Designing an antibody Fv against the ribosomal silencing factor RsfS

The target is RsfS from a Tissierellia bacterium: MNSNDIARLMMKKLKERQGEDLLAYDISTASLGADVLVIATGRNTRHASALADELAELGRDSGLTLASREGRASGGWILLDFESIIVNVLDPQNRDYYALERLWKEYPLLDESSQY

The starting Fv is: VH: QVQLQQSDAELVKPGASVKISCKASGYTFTNNAYHWVKQKPEQGLEWIGYIKLSNGDIKYNEKFKGKATLTADKSSSTAYMQLNSLTSEDSAVYFCKMGRKQYWGQGTTLTVSS VL: DIVMTQSQKFMSTSLGNRVSVTCKASQNGLYLIAWFQQKPGQSPKTLIYSFNFRHSGVPDRFTGSGSGTDFTLTINNVQSEDLAEYFCQQEVYFPLTFGGGTKLEIK

Predicted structure:
């Protein structure tokens, strides 16, 4: 299963667990060396943490190595580094404040014809 | 253990070419990008470019276009940088670095001497 | 090109102190910053990368921070093995560019 396929499974899981404002960018031509960047919003810090826990398990079950997991902004921004996939789960306040999608807006969404 | 092993130091004449290798071990090579970096003692670090093996993407710093050519061999897990038309300004230590895993090779010293 | 400036070329401190190595980008933008440590005669070692991830095996006394154009590597509880040169690099805009370096001395 390639990075895009695993990221699509992550997006499906996020939707099932009621994550919001889901984005997956194809960053394979960016300098970071990762293929996909996922951004999701949990309803609050606790929900964001629960979403991150689900994705950590899914990544492991998909054969990815979780190289790093970090919490920031009092737990309202959780980062998962799966090497080929980078995941950001934020609560609504931090999603709006950091606006991470601005870094990646020039890169295509993983599924151009649909939003997650 | 993840390791990047670079080829040995080179002493070459002006006008020659050299091909520096960077062999990855302890990691699946095709999920990574290789960056190349030049270091001169008085000039710090300069990014030369990268090659990403999963999709073949290559980017060069404009300063090194025509000087450097980046290639890779997936079967041997080895990235290469060829430097052409060498002058004394090309004398430096050259590093490879993994883009995502962020491990550095040990460096290859290039001396261009007449 | 984005110029990354480390205005302090040299810093001196004592064991156990907190030090801050600074790095400034020449233009407004959105940045991801890597920080590298290089000891004399050695290759660089990655401390901090991308979204301020700490690299494998790097002690948590090393942290990256900053926003806008101003970025900082903080070293808490400085140890004798922290004697090194420290470089920043911006990871977003091509060509990727490094700061000029900051040499840290331990008294």
């Amino acid at each position: 299963m390639n990075s895009n396929d695993i990221a699509r499974l992550m997006m499906k899981k996020l939707k099932e667990r009621q994550g919001e404002d889901l984005l997956a960018y194809d960053i394979s031509t960016a300098s970071l060396g990762a293929d996909v960047l996922v951004i999701a919003t949990g309803r609050n810090t606790r929900h964001a943490s629960a979403l991150a826990d689900e994705l950590a398990e899914l990544g492991r079950d998909s054969g990815l190595t979780l190289a790093s997991r970090e919490g920031r902004a009092s737990g309202g921004w959780i980062l998962l580094d799966f090497e080929s996939i980078i995941v950001n789960v934020l609560d609504p306040q931090n999603r709006d404040y950091y606006a991470l999608e601005r870094l990646w807006k020039e890169y295509p969404l993983l599924d151009e014809s649909s939003q997650y | 253990q993840v390791q990047l092993q670079q080829s040995d130091a080179e002493l070459v004449k002006p006008g020659a070419s050299v091909k520096i290798s960077c062999k990855a071990s302890g990691y699946t090579f095709t999920n990574n990008a290789y960056h190349w970096v030049k270091q001169k003692p008085e000039q710090g670090l300069e990014w030369i470019g990268y090659i990403k093996l999963s999709n073949g993407d290559i980017k060069y710093n404009e300063k090194f276009k025509g000087k450097a050519t980046l290639t890779a061999d997936k079967s041997s897990s080895t990235a290469y940088m060829q430097l052409n038309s060498l002058t004394s300004e090309d004398s430096a230590v050259y590093f490879c670095k993994m883009g995502r895993k962020q491990y550095w090779g040990q460096g290859t010293t290039l001396t261009v001497s007449s | 090109d984005i110029v990354m400036t480390q205005s302090q070329k040299f810093m001196s401190t004592s064991l156990g102190n907190r030090v801050s190595v600074t790095c400034k980008a020449s233009q407004n933008g959105l940045y991801l910053i890597a920080w590298f440590q290089q000891k004399p005669g050695q290759s660089p070692k990655t401390l901090i990368y991308s979204f301020n991830f700490r690299h494998s095996g790097v002690p948590d006394r090393f942290t990256g921070s900053g926003s806008g154009t101003d970025f900082t590597l903080t070293i808490n509880n400085v140890q004798s093995e922290d004697l090194a040169e420290y470089f920043c690099q911006q990871e977003v805009y091509f060509p990727l560019t490094f700061g000029g370096g900051t040499k840290l001395e331990i008294k």

The site includes a loop from target I27 to D35, strands carrying E70, W77, L79 and D81, a turn at E83 and S84, and a helical stretch with R102, L103 and W104. It offers a mix of exposed backbone, acids and hydrophobic side chains.

Binder residues are marked VH or VL and numbered sequentially along each chain. All structures and outcomes here are computed predictions, and no affinity has been measured. Each variant is built on and compared with the incumbent, the best design so far.

Q: What does VH G99K do in CDR-H3?

A: It ranks far lower. The glycine only grazes target L32, and with lysine there is no reliable model of the complex. A long, charged side chain may simply have no room here.

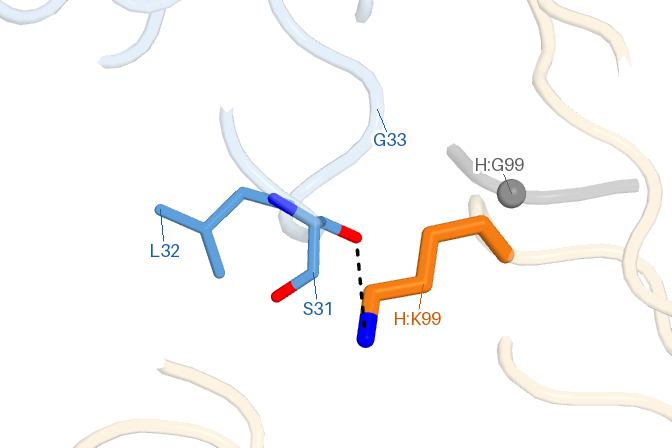
VH G99K near target S31, L32 and G33, with the old side chain gray, the new one orange and target residues blue. Throughout, dashed lines are the polar contacts of just the one model drawn; a bond that most other predictions lack is treated as absent in the text.

Q: How does VH Y50F fare in CDR-H2?

A: It is predicted to be harmful. Tyrosine hydrogen-bonds to the backbone of target T29. Phenylalanine lies against target A30 and S31 but lacks the hydroxyl, and that packing apparently cannot replace the bond.

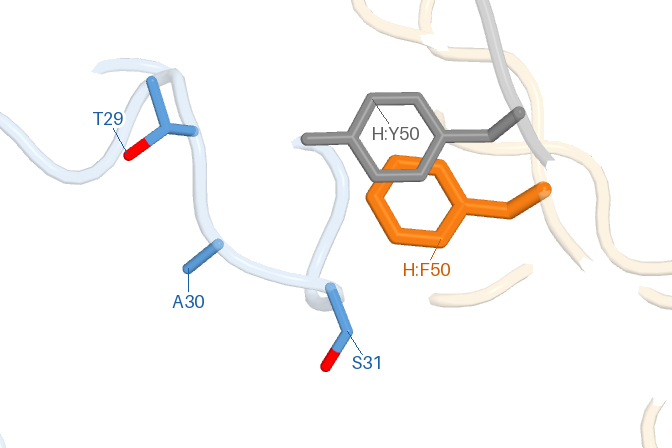
VH Y50F beside target T29, A30 and S31.

Q: What about VH R100K in CDR-H3?

A: This variant ranks far lower. Arginine forms a salt bridge with target D81, hydrogen-bonds to the backbone of L32 and rests against G33, A34 and E83. Lysine keeps the charge, yet yields no dependable pose. The reach and multiple hydrogen-bond donors of arginine's guanidinium group probably matter.

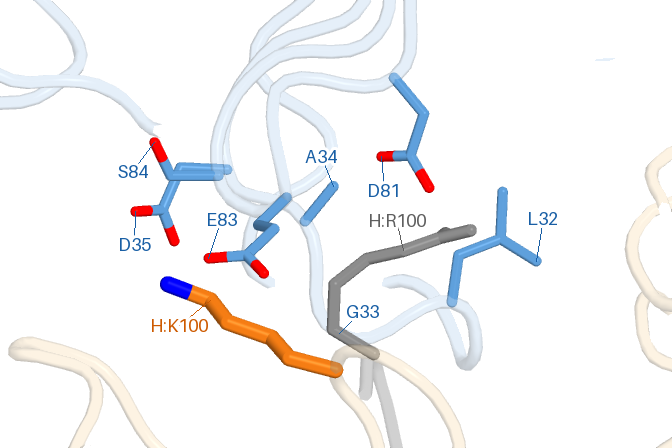
VH R100K, overlaid on the earlier design's pose, with target L32, D81, E83 and their neighbors.

Q: What follows from VL L30P in CDR-L1?

A: It ranks higher and becomes the incumbent. Both residues touch target R102 and L103, so proline may act by restraining the binder's loop. Elsewhere, VH R100 trades packing on target G33 and A34 for D81, while VL F53 gains target G71 and VL F94 gains target A30.

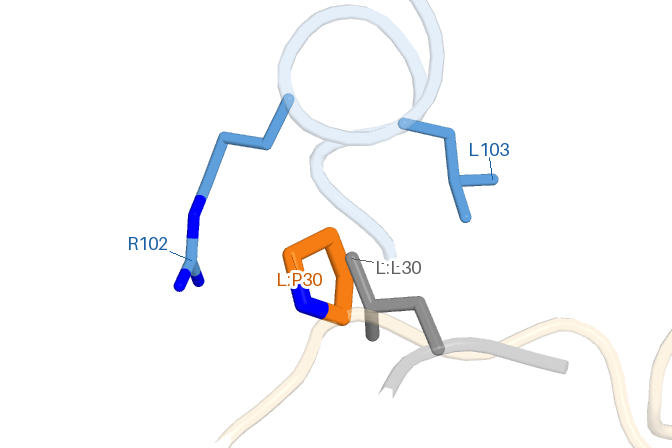
VL L30P beside target R102 and L103.

Q: How does VH Y50V compare?

A: It ranks lower. The incumbent's tyrosine hydrogen-bonds to the backbone of target T29 and A30, whereas valine makes no consistent contact. Together with the phenylalanine result, this suggests that the position needs a polar tip on a long side chain.

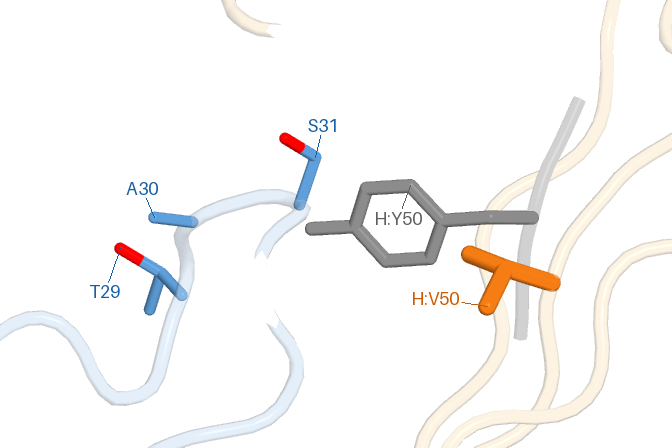
VH Y50V beside target T29, A30 and S31.

Q: What happens with VH N55Q in CDR-H2 plus VL F51R in CDR-L2?

A: The pair is predicted to be very harmful. In the incumbent, VH N55 hydrogen-bonds to the backbone of target S28 and VL F51 has no persistent contact. The variant cannot be placed with confidence. A longer amide could miss its partner, or arginine could suit the hydrophobic surface around target W77 poorly, but the effects cannot be separated.

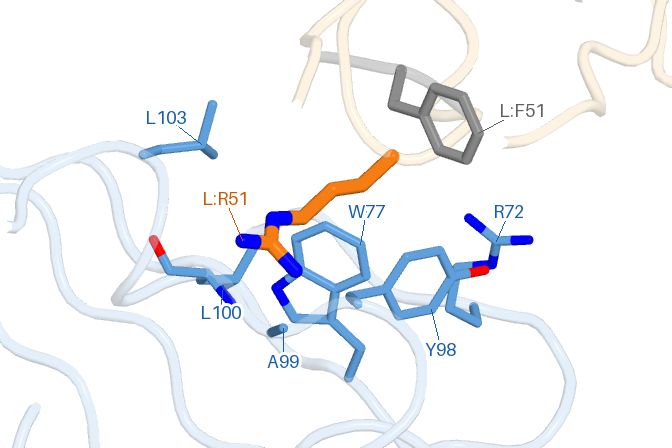
VL F51R, overlaid on the earlier design's pose, near target R72, W77, L100 and L103.

Q: And VL L96F in CDR-L3?

A: It falls far lower in the ranking. Leucine sits against target S31, while phenylalanine leaves the binding pose uncertain. A rigid ring may crowd the target loop.

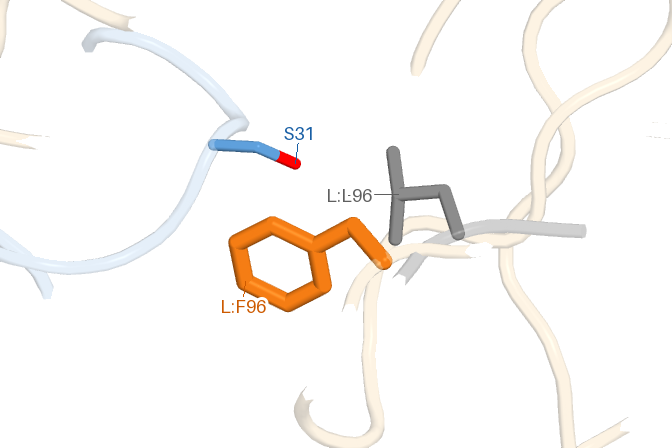
VL L96F beside target S31.

Q: What is the effect of VH N31Q in CDR-H1?

A: It is predicted to be harmless, ranking about level, and the incumbent stays. Asparagine packs against target S84, and the longer glutamine just brushes G33, E83 and S84. That contact seems to contribute little.

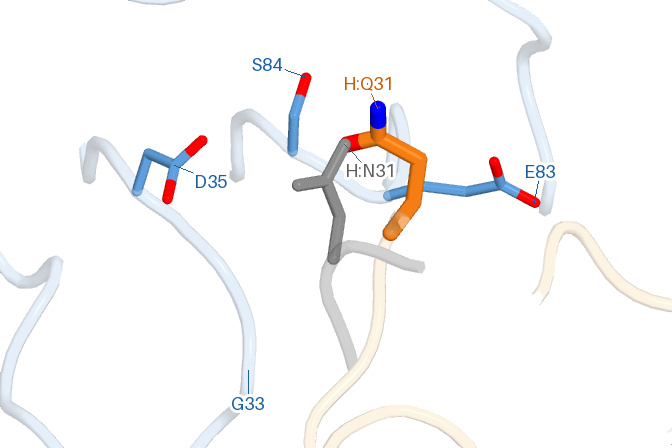
VH N31Q near target G33, D35, E83 and S84.

Q: Where does VL F94W in CDR-L3 land?

A: It ranks higher and is carried forward. Both rings lie against target A30 and S31. The partners do not change, but the broader indole plausibly covers these small residues more fully.

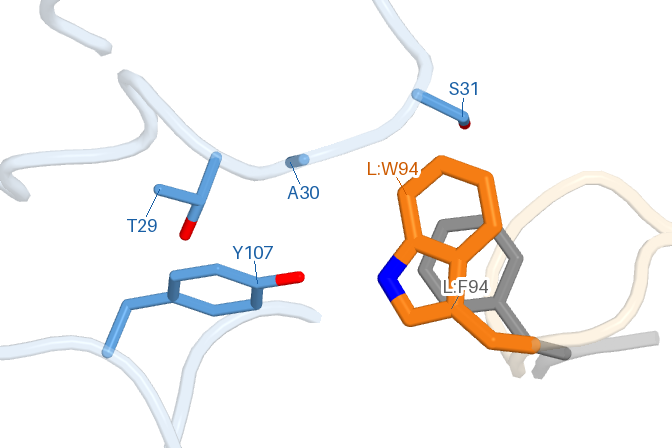
VL F94W near target T29, A30, S31 and Y107.

Q: What comes of VH K52N in CDR-H2 with VL L32Y in CDR-L1?

A: Together they rank far lower. VH K52 forms a salt bridge with target D35 and hydrogen-bonds to the backbone of S28 and A34, while asparagine keeps only the S28 bond. At VL 32, tyrosine still touches target L103 and W104 and adds a hydrogen bond to W104, but loses target L32. The missing salt bridge is a plausible cause, though neither mutation is tested alone.

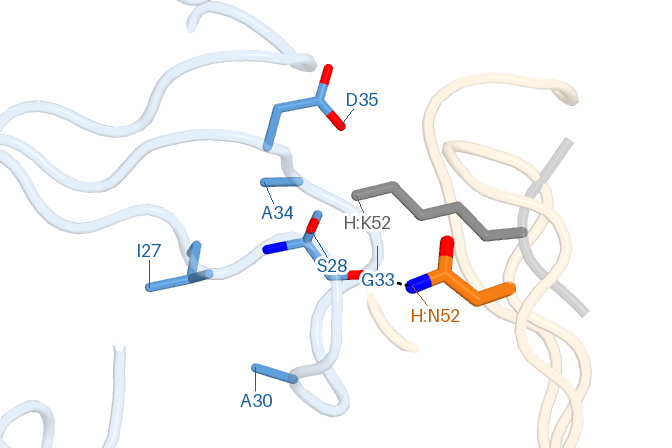
VH K52N near target S28, G33, A34 and D35.

Q: What does VL P30V do?

A: The mutation is predicted to be harmful. Valine touches target R102 and L103 just as proline does, so contacts do not explain the drop. Proline's lead over both leucine and valine fits a role in shaping the loop.

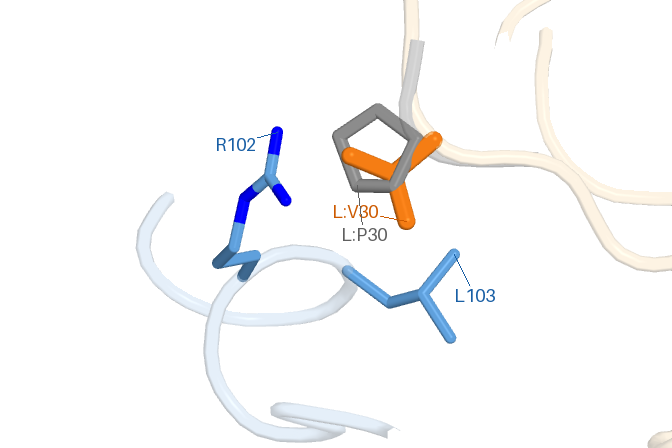
VL P30V beside target R102 and L103.

Q: How do VH K101L in CDR-H3 and VL L96M fare together?

A: They rank far lower. The lysine, which only skims target S68 and E70 in this incumbent, gives way to a leucine against A67. Methionine keeps the contact that VL L96 makes with target S31. Elsewhere, VH R100 stops packing on target D81 and VL P30 loses target R102, although new hydrogen bonds appear. Removing a positive charge near an acidic surface may be costly, but either mutation could be responsible.

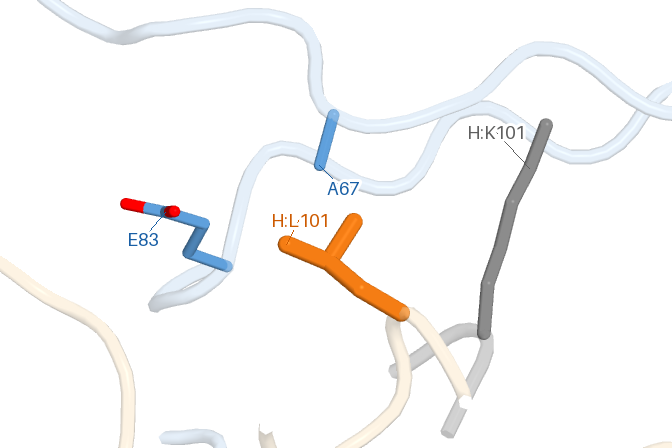
VH K101L near target A67 and E83, with the old binder overlaid on the new pose.

Q: What about VH D57L in CDR-H2 with VL V92I in CDR-L3?

A: The pair is predicted to be helpful and becomes the incumbent. VH D57 hardly reaches target S28 and T29, whereas leucine packs against T29. VL V92 grazes target S31 and L103, whereas isoleucine settles against W104. VH Y50 also gains a hydrogen bond to the backbone of target G33. Both mutations turn marginal contacts into nonpolar packing, a likely benefit, though neither can be credited individually.

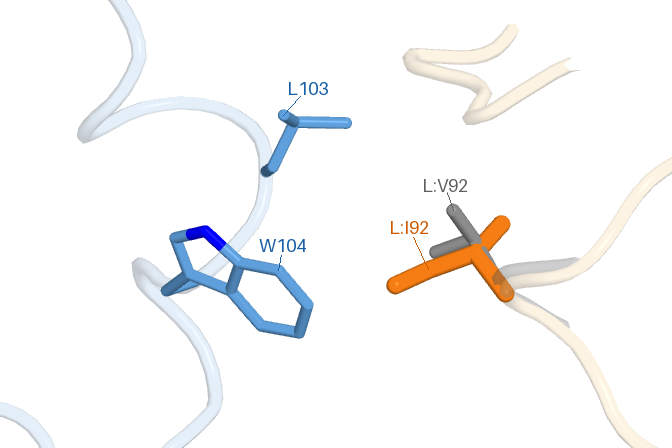
VL V92I beside target L103 and W104.

Q: What results from VH L53P in CDR-H2 plus VL W94F?

A: The variant ranks lower. Neither residue at VH 53 makes a lasting contact, and both rings at VL 94 touch target A30 and S31. Hydrogen bonds to target E83 rearrange, with VH Y27 losing one and VH N31 gaining one. The drop agrees with the earlier preference for tryptophan, although proline could also disturb its loop.

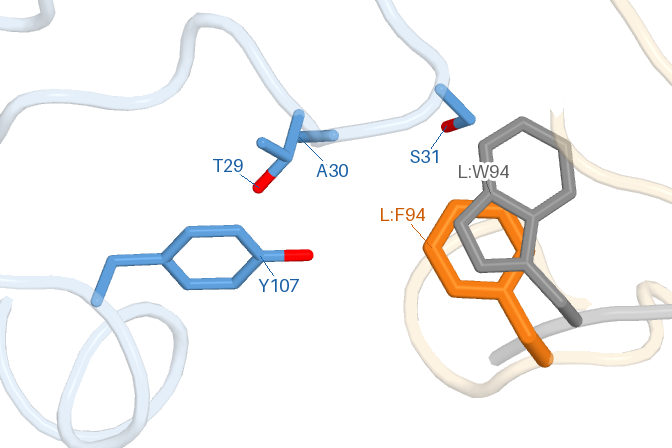
VL W94F near target T29, A30, S31 and Y107.

Q: How does VH N31K compare?

A: It ranks about the same and is not kept. Asparagine here hydrogen-bonds to target G33 and E83 and packs against E83 and S84, while lysine makes only glancing contacts. VH T28 and N32 pick up hydrogen bonds to target E83, perhaps compensating. As with glutamine, the position looks tolerant.

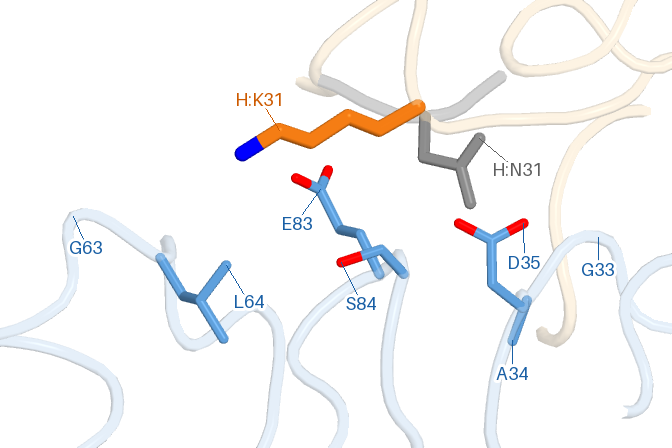
VH N31K near target G33, G63, L64, E83 and S84.

The best design overall carries VH D57L with VL L30P, V92I and F94W. It ranks far higher than the start, and its interface is predicted with confidence.

Its sequence is: VH: QVQLQQSDAELVKPGASVKISCKASGYTFTNNAYHWVKQKPEQGLEWIGYIKLSNGLIKYNEKFKGKATLTADKSSSTAYMQLNSLTSEDSAVYFCKMGRKQYWGQGTTLTVSS VL: DIVMTQSQKFMSTSLGNRVSVTCKASQNGPYLIAWFQQKPGQSPKTLIYSFNFRHSGVPDRFTGSGSGTDFTLTINNVQSEDLAEYFCQQEIYWPLTFGGGTKLEIK

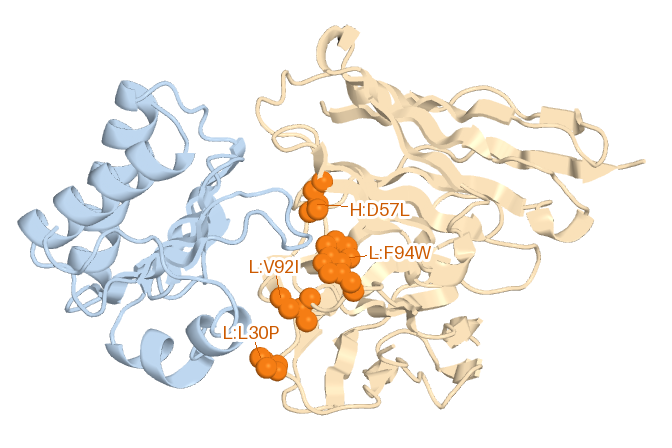
The final complex, with the target pale blue, the binder pale orange and side chains that differ from the start as orange spheres.

What, then, does this target want? Along its S28 to D35 loop, the predictions favor hydrogen bonds to the backbone, supplied by VH H35, Y50, K52 and N55, with K52 also pairing with target D35. They favor nonpolar cover for the same loop: tryptophan at VL 94, leucine at VL 96 and, on joint evidence only, leucine at VH 57.

At the acidic strands they favor arginine at VH 100, which in the final model forms salt bridges with target E70 and D81. Target W77 and L79 are covered by VL F51 and F53. At the helix, the predictions favor proline at VL 30, with hydrophobic VL L32 and I92 against target W104, though neither of those two is tested alone.

VH 31 tolerates glutamine and lysine. The changes to avoid are lysine at VH 99 or 100, loss of the VH Y50 hydroxyl, and phenylalanine at VL 96. Removing the charge at VH K52 or K101, or adding one at VL F51, is also suspect, although each is seen only alongside another mutation.